Student: The target is a SPOR domain-containing protein from Cyanobacteriota.

Target sequence: MFSPVYSLRSGDSFMVPTGLVFVRFAEGVPAESHQDAIEQAGYKINEIPPYAPHAAWVYAQSGEIADALSQLSKLEAIPDVENVEPQMLMQRSHR

Starting nanobody: QVQLVESGGGLVQPGRSLRLSCAASGYSISLYRMAWYRQAPGKQRELVASILVGGITKYADSVKGRFTISRDNGKNTVYLQMNSLKPEDTAVYYCNVGENDYWGQGTQVTVSS

This is the structural model for those sequences.
């Protein structure tokens, strides 16, 4: 499957998506209580960090990184969502 | 080094408008939530507006209908258009990016008759 490379320059570096997306709900709202909404949005829970039960790492059900990035607004529309942030890795080209 | 620089604050009369800018450097804002917070003397910092990666905006009840958050990813900049300003809007305004604790130095907005 083709993985897009994002050329978001900050000095001499690139941002490369991993396919994981961080979803944070309001404090006191367990991420697992929204599992069905996450799945209806086209994602699946990869992990709920034990230190942050109101958050989850999710991925696109298709397994495609491009789908994970193109559908972020569907996650944002879930009740109680405060942030949705794709995981990006910095990759430098010359340094 | 991530840097956020707020600008556009000033002294204005009630009912007037200001447009705040937050220029980011050291990274691209296009895939991150951007937010404006404010802190008045003697009060805790409060969220004013946020714009999520997918474009959903959220506002504090006290500013709904008067303030508009927007972003220009090409200029790596986030804006806060503040209309119908009230004395209660007097504060230092800060922008914030994503899930990290990076904050700018803030820009003072004073609304006074």
């Amino acid at each position: 499957m083709f993985s897009p490379v994002y050329s978001l320059r900050s000095g001499d570096s690139f941002m490369v998506p991993t396919g994981l997306v961080f979803v944070r709900f309001a404090e006191g709202v367990p991420a697992e209580s929204h599992q069905d909404a996450i799945e209806q949005a086209g994602y699946k829970i990869n992990e709920i960090p034990p230190y942050a039960p109101h958050a989850a790492w999710v991925y696109a059900q298709s397994g495609e990184i491009a789908d994970a990035l193109s559908q972020l607004s569907k996650l944002e529309a879930i009740p109680d969502v405060e942030n949705v942030e794709p995981q990006m890795l910095m990759q430098r080209s010359h340094r | 080094q991530v840097q956020l620089v707020e600008s556009g604050g000033g002294l204005v009369q009630p009912g007037r408008s200001l447009r705040l800018s937050c220029a980011a450097s050291g990274y691209s804002i296009s895939l991150y939530r951007m937010a404006w917070y404010r802190q008045a003397p003697g009060k805790q910092r409060e969220l004013v507006a946020s714009i999520l990666v997918g474009g959903i905006t959220k506002y504090a009840d006290s500013v709904k209908g008067r303030f508009t958050i927007s972003r220009d990813n090409g200029k790596n900049t986030v804006y806060l258009q503040m209309n119908s300003l009230k004395p209660e809007d007097t504060a230092v305004y800060y922008c914030n990016v994503g899930e990290n604790d990076y904050w700018g130095q803030g820009t003072q907005v004073t609304v006074s008759s």

Tutor: Every structure here, and every gain or loss in binding, is computed rather than measured.

Student: Numbering sequentially along each chain, should I prioritize Leu52Ile + Ile56Leu in the nanobody's CDR2?

Tutor: No, predicted binding falls. Neither the start nor this variant has a reliable placement on the target, so contacts can't explain it.

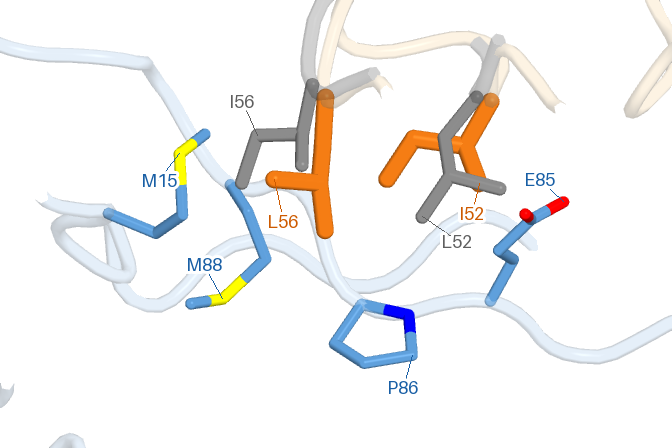
Leu52Ile + Ile56Leu near target Met15, Glu85, Pro86 and Met88, with the old binder overlaid on the new pose, old side chains gray, new ones orange and target residues blue. Each close-up shows one of several predicted models, with close polar atoms joined by dashes; a bond that most other predictions lack is treated as absent in the text.

Student: How would Gly26Gln + Glu99Lys, in CDR1 and CDR3, change the interaction?

Tutor: It is predicted to weaken it. One swap adds bulk and the other reverses a charge, but the binding mode stays uncertain.

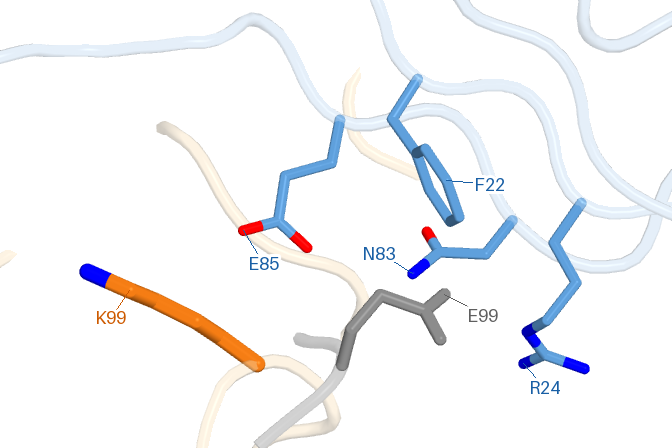
Glu99Lys near target Phe22, Arg24, Asn83 and Glu85.

Student: Pick the word for Arg33Gly in CDR1: stronger or weaker?

Tutor: Weaker, in the prediction. A long, positive side chain disappears, with no dependable structure to show why that matters.

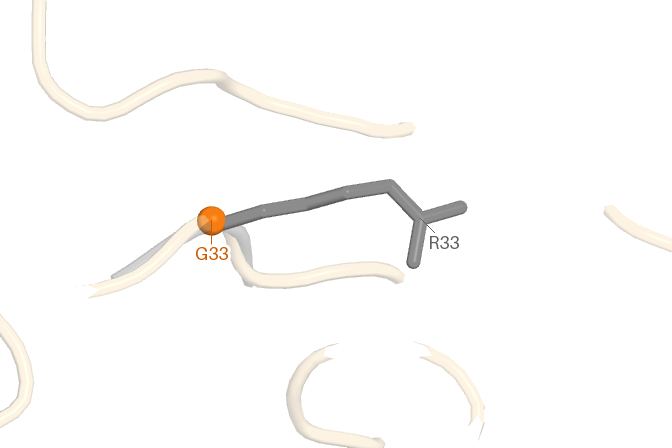
Arg33Gly, with the old binder overlaid on the new pose and no target residue close enough to draw.

Student: Does Gly55Pro in CDR2 deserve priority?

Tutor: No, expected binding drops. Proline restricts the backbone and removes its NH donor, though without a trustworthy pose any reason is a guess.

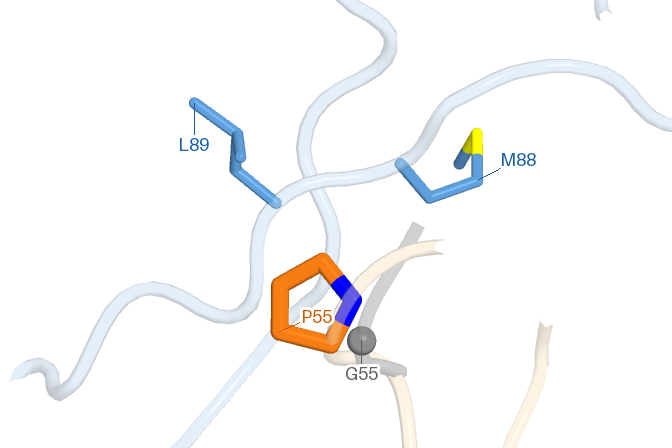
Gly55Pro near target Met88 and Leu89, with the old binder overlaid on the new pose.

Student: What would Leu31Ile + Glu99Ser do, in CDR1 and CDR3?

Tutor: Weaken modelled binding. Moving a branch and removing a negative charge leaves the placement unresolved. The start remains the running best.

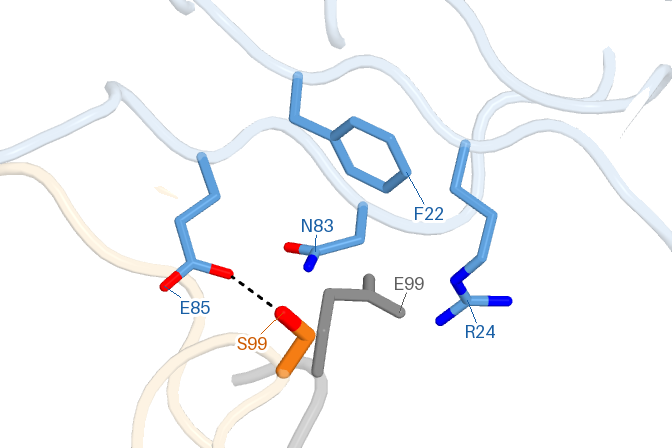
Glu99Ser near target Phe22, Arg24, Asn83 and Glu85.

Student: Is Leu31Phe + Glu99Asp stronger or weaker?

Tutor: Predicted stronger, and it becomes the running best. A credible pose emerges, with Phe31 against target Tyr6, Met15, Pro86 and Met88, a largely hydrophobic patch suited to an aromatic ring. Asp99 forms a salt bridge with target Arg24 and a hydrogen bond to target Asn83. The swaps arrive together, so neither gets sole credit.

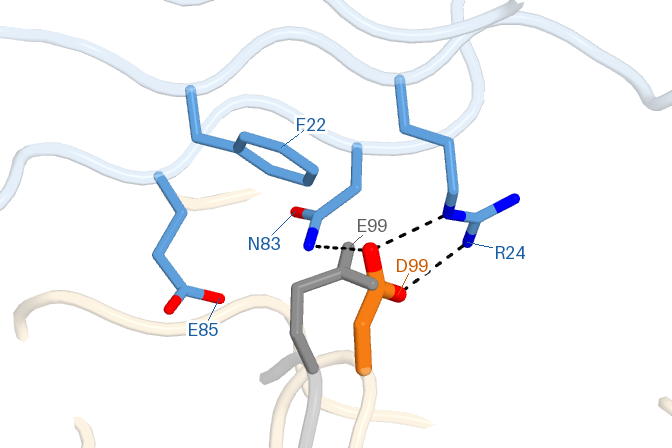
Glu99Asp near target Phe22, Arg24, Asn83 and Glu85.

Student: Building on that, should I prioritize Leu52Val?

Tutor: No, predicted binding falls sharply. Leu52 rests against target Glu76 and Glu82, and with valine the pose becomes unreliable. The shorter side chain may not reach them.

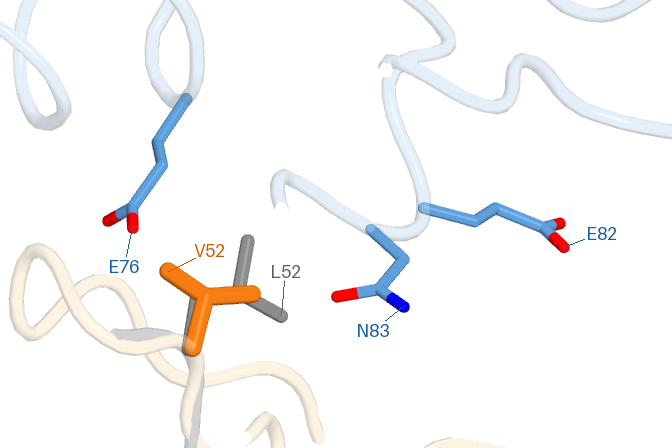
Leu52Val overlaid on the earlier pose, near target Glu76, Glu82 and Asn83.

Student: How would Asp99Trp affect the interaction?

Tutor: It is expected to weaken it greatly, with no clear pose remaining. A bulky, neutral ring cannot reproduce aspartate's salt bridge to target Arg24, and probably fits poorly beside target Asn83.

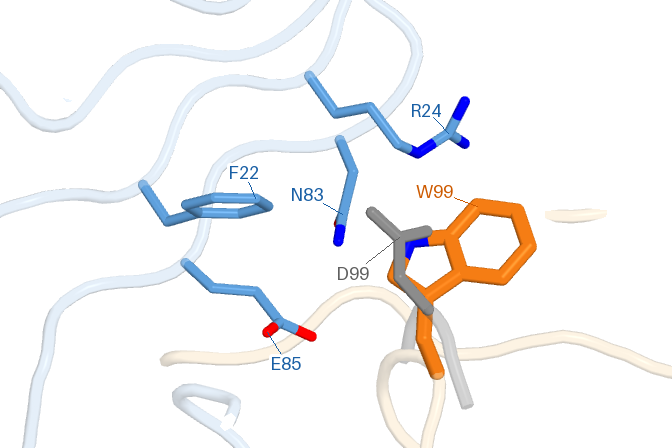
Asp99Trp near target Phe22, Arg24, Asn83 and Glu85.

Student: Stronger or weaker for Phe31Trp + Gly98Pro?

Tutor: Weaker, as computed, and the placement turns doubtful. Tryptophan may crowd Phe31's hydrophobic patch, or proline may distort CDR3 where Gly98 grazes target Asn83 and Glu85. This step can't separate the two.

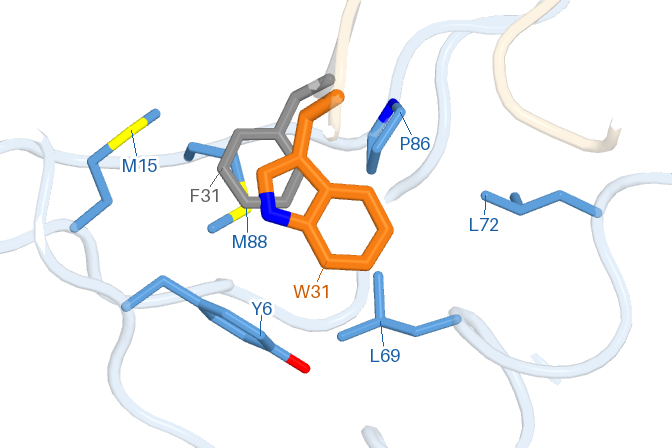
Phe31Trp near target Tyr6, Met15, Pro86 and Met88.

Student: Should Tyr32Ile in CDR1 be a priority?

Tutor: No, modelled binding declines. Tyr32 lies against target Glu85, while the isoleucine variant has no settled pose. A purely hydrophobic side chain seems a poor neighbour for that carboxylate.

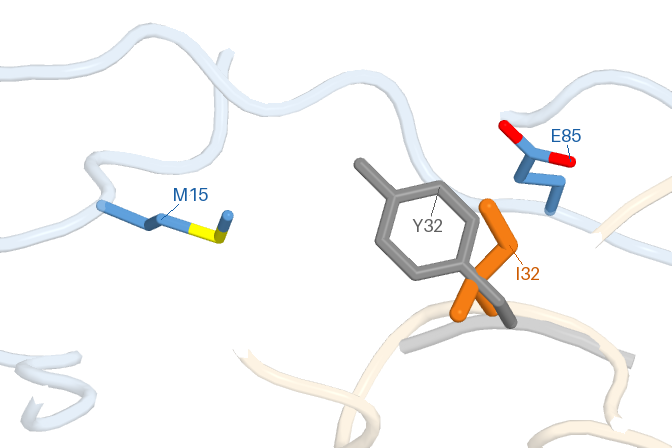
Tyr32Ile near target Met15 and Glu85.

Student: What would Phe31Leu + Tyr32Leu do?

Tutor: Weaken the predicted interaction and leave the pose uncertain. Both rings go, one from the hydrophobic patch and one from beside target Glu85, and either loss could be responsible.

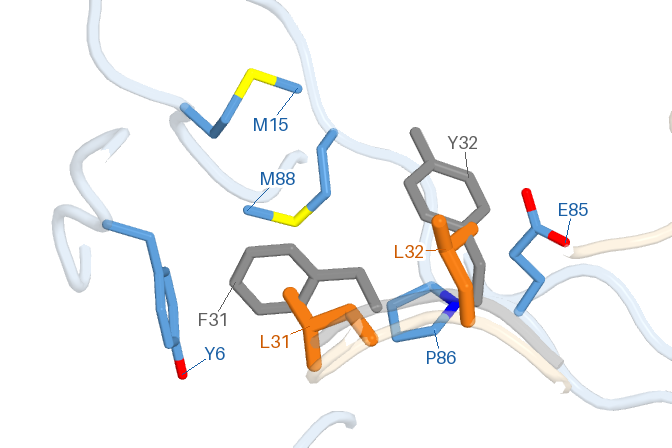
Phe31Leu + Tyr32Leu near target Tyr6, Met15, Glu85, Pro86 and Met88.

Student: Which word fits Gly54His in CDR2, stronger or weaker?

Tutor: Weaker, by prediction. Gly54 makes a backbone hydrogen bond to Glu76 on a target helix; with histidine, no dependable pose remains. The ring may be too large so near the helix.

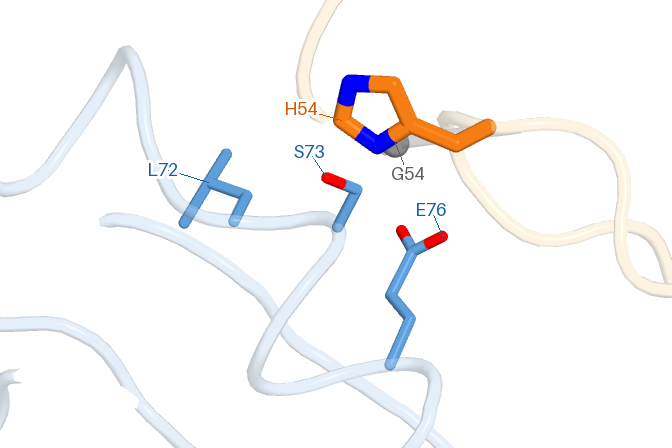
Gly54His near target Leu72, Ser73 and Glu76.

Student: Should I prioritize Arg33Tyr?

Tutor: No, expected binding drops steeply and the pose loses definition. Arg33 contacts target Asn83 but sits near the like charge of target Arg24, so removing its charge might look helpful. The contacts don't readily explain why both tyrosine and, earlier, glycine fare worse.

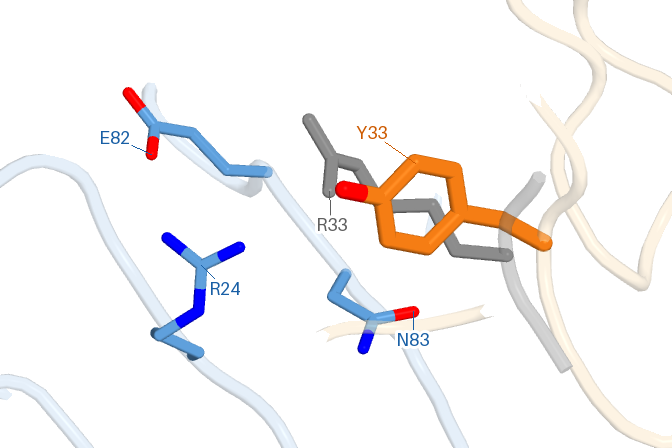
Arg33Tyr near target Arg24, Glu82 and Asn83.

Student: How would Gly54Ala change the interaction?

Tutor: It is predicted to strengthen it, and it joins the running best. Ala54 keeps the backbone hydrogen bond to target Glu76 and now nestles against target Leu72, Ser73 and Glu76. A methyl group apparently fills a space too small for histidine.

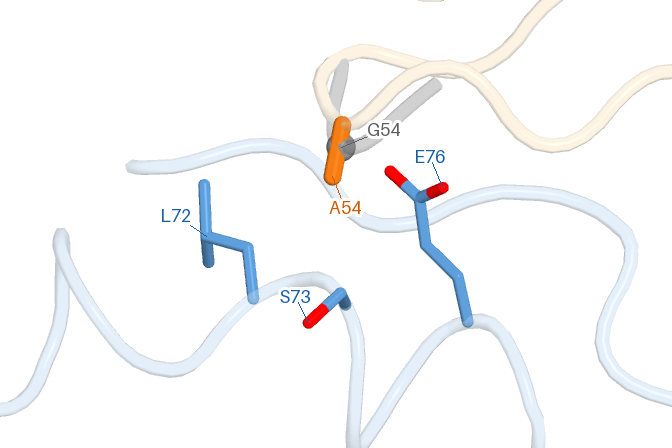
Gly54Ala near target Leu72, Ser73 and Glu76.

Student: And Tyr32Arg, stronger or weaker?

Tutor: Much stronger in the model, so it is carried forward. Arginine keeps tyrosine's contact with target Glu85 and adds a salt bridge. The nanobody also gains a backbone hydrogen bond from Arg33 to that glutamate, a Val53 contact with it, and a backbone hydrogen bond between framework Gly74 and target Arg9. Pairing the charges seems to seat the wider interface better.

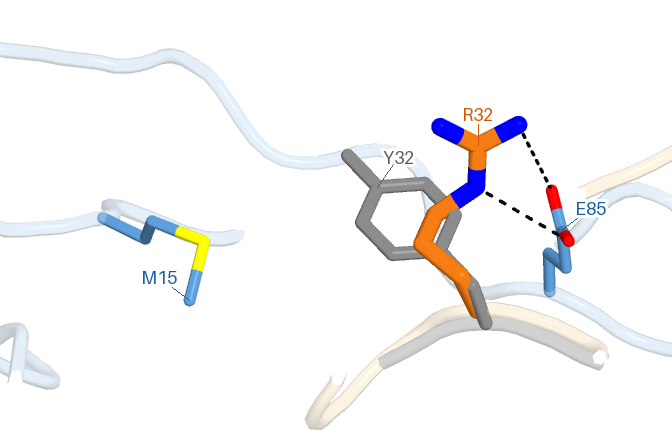
Tyr32Arg near target Met15 and Glu85.

Student: Is Phe31Tyr + Arg32Gly one to prioritize?

Tutor: No, computed binding falls a long way. Tyr31 keeps target Met15 and Met88 but loses Tyr6 and Pro86. Gly32 only brushes target Glu85, and the salt bridge disappears, along with Arg33's hydrogen bond and Val53's contact there. Both swaps may contribute.

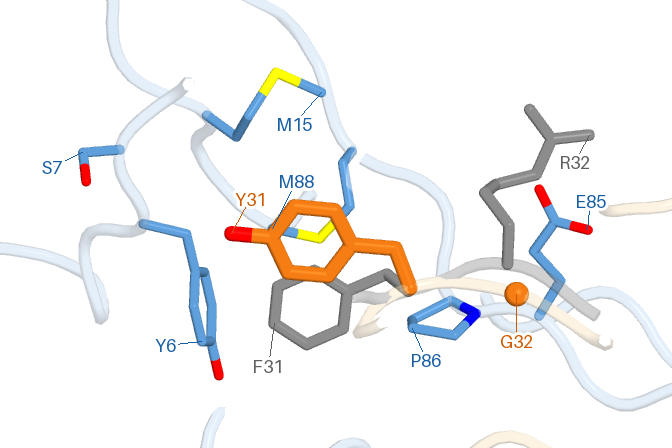
Phe31Tyr + Arg32Gly near target Tyr6, Met15, Glu85, Pro86 and Met88.

Student: What would Asp99Thr do to the interaction?

Tutor: Weaken it, the prediction says. Threonine still touches target Arg24 and hydrogen-bonds to it, but the salt bridge and the bond to target Asn83 are gone. A neutral hydroxyl seems only a partial substitute for the carboxylate.

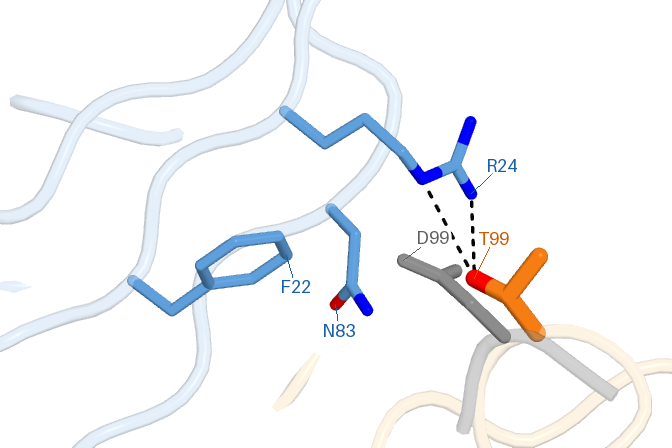
Asp99Thr near target Phe22, Arg24 and Asn83.

Student: Stronger or weaker with Leu52Ile + Lys58Asn, both in CDR2?

Tutor: Predicted far weaker, without a reliable pose. In the running best, Leu52 contacts target Glu76, Glu82 and Asn83, and Lys58 hydrogen-bonds to the backbone of target Val81. Isoleucine's branching may fit badly, or asparagine may fall short.

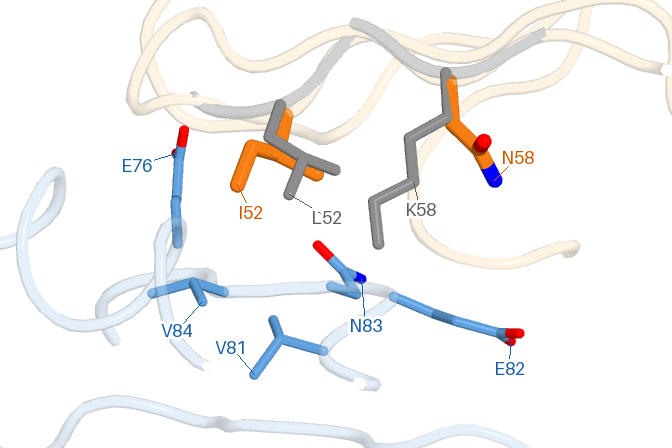
Leu52Ile + Lys58Asn overlaid on the earlier pose, near target Glu76, Val81, Glu82 and Asn83.

Student: Should I prioritize Leu52Phe?

Tutor: No, expected binding falls. Phenylalanine keeps leucine's contacts and adds target Val81 and Val84, but Ala54 no longer packs against target Glu76. The larger ring may nudge the loop, so touching more residues need not mean fitting better.

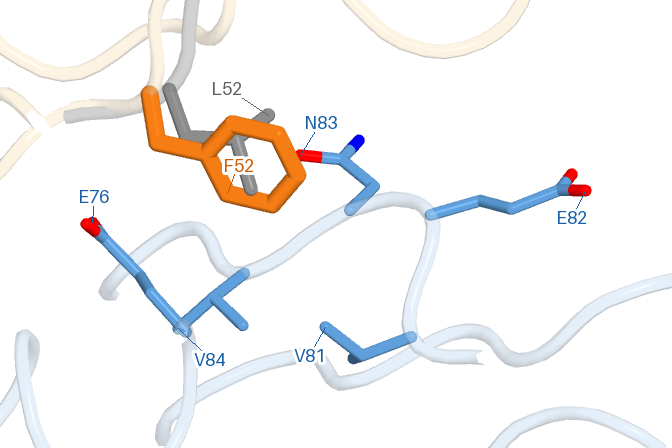
Leu52Phe near target Glu76, Val81, Glu82, Asn83 and Val84.

Student: Which design comes out best overall?

Tutor: The one carrying Leu31Phe + Tyr32Arg + Gly54Ala + Glu99Asp. It is predicted to bind far better than the start, with a confidently modelled interface.

Final sequence: QVQLVESGGGLVQPGRSLRLSCAASGYSISFRRMAWYRQAPGKQRELVASILVAGITKYADSVKGRFTISRDNGKNTVYLQMNSLKPEDTAVYYCNVGDNDYWGQGTQVTVSS

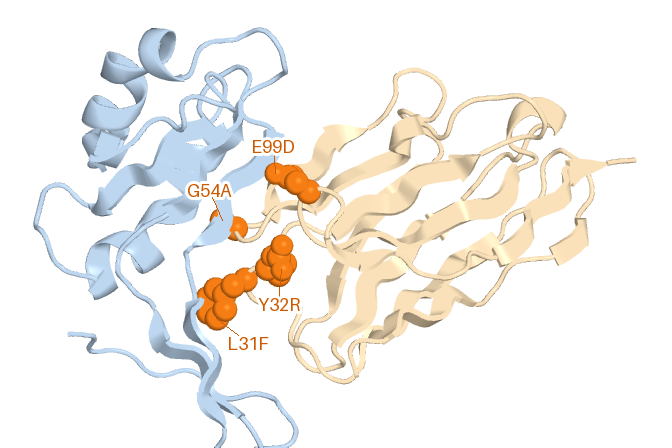
The whole final complex, with the target pale blue, the binder pale orange and side chains that differ from the start as orange spheres.

Student: So what does this target want from a binder?

Tutor: The predictions favor two matched charges: binder Arg32 against target Glu85, and Asp99 against target Arg24 and Asn83. They also favor Phe31 on the target's Tyr6, Met15, Pro86 and Met88 patch, although position 31 never changes alone.

In CDR2, they favor a close fit: leucine at 52, a small alanine at 54, and a backbone from 53 to 56 that hydrogen-bonds to target Glu76. Lys58 reaches the target's Val81 backbone, and CDR1's Arg33 is worth keeping despite the nearby like charge.

They argue against hydrophobic replacements at 32, losing the negative charge at 99, bulk at 54, and either shrinking or enlarging Leu52.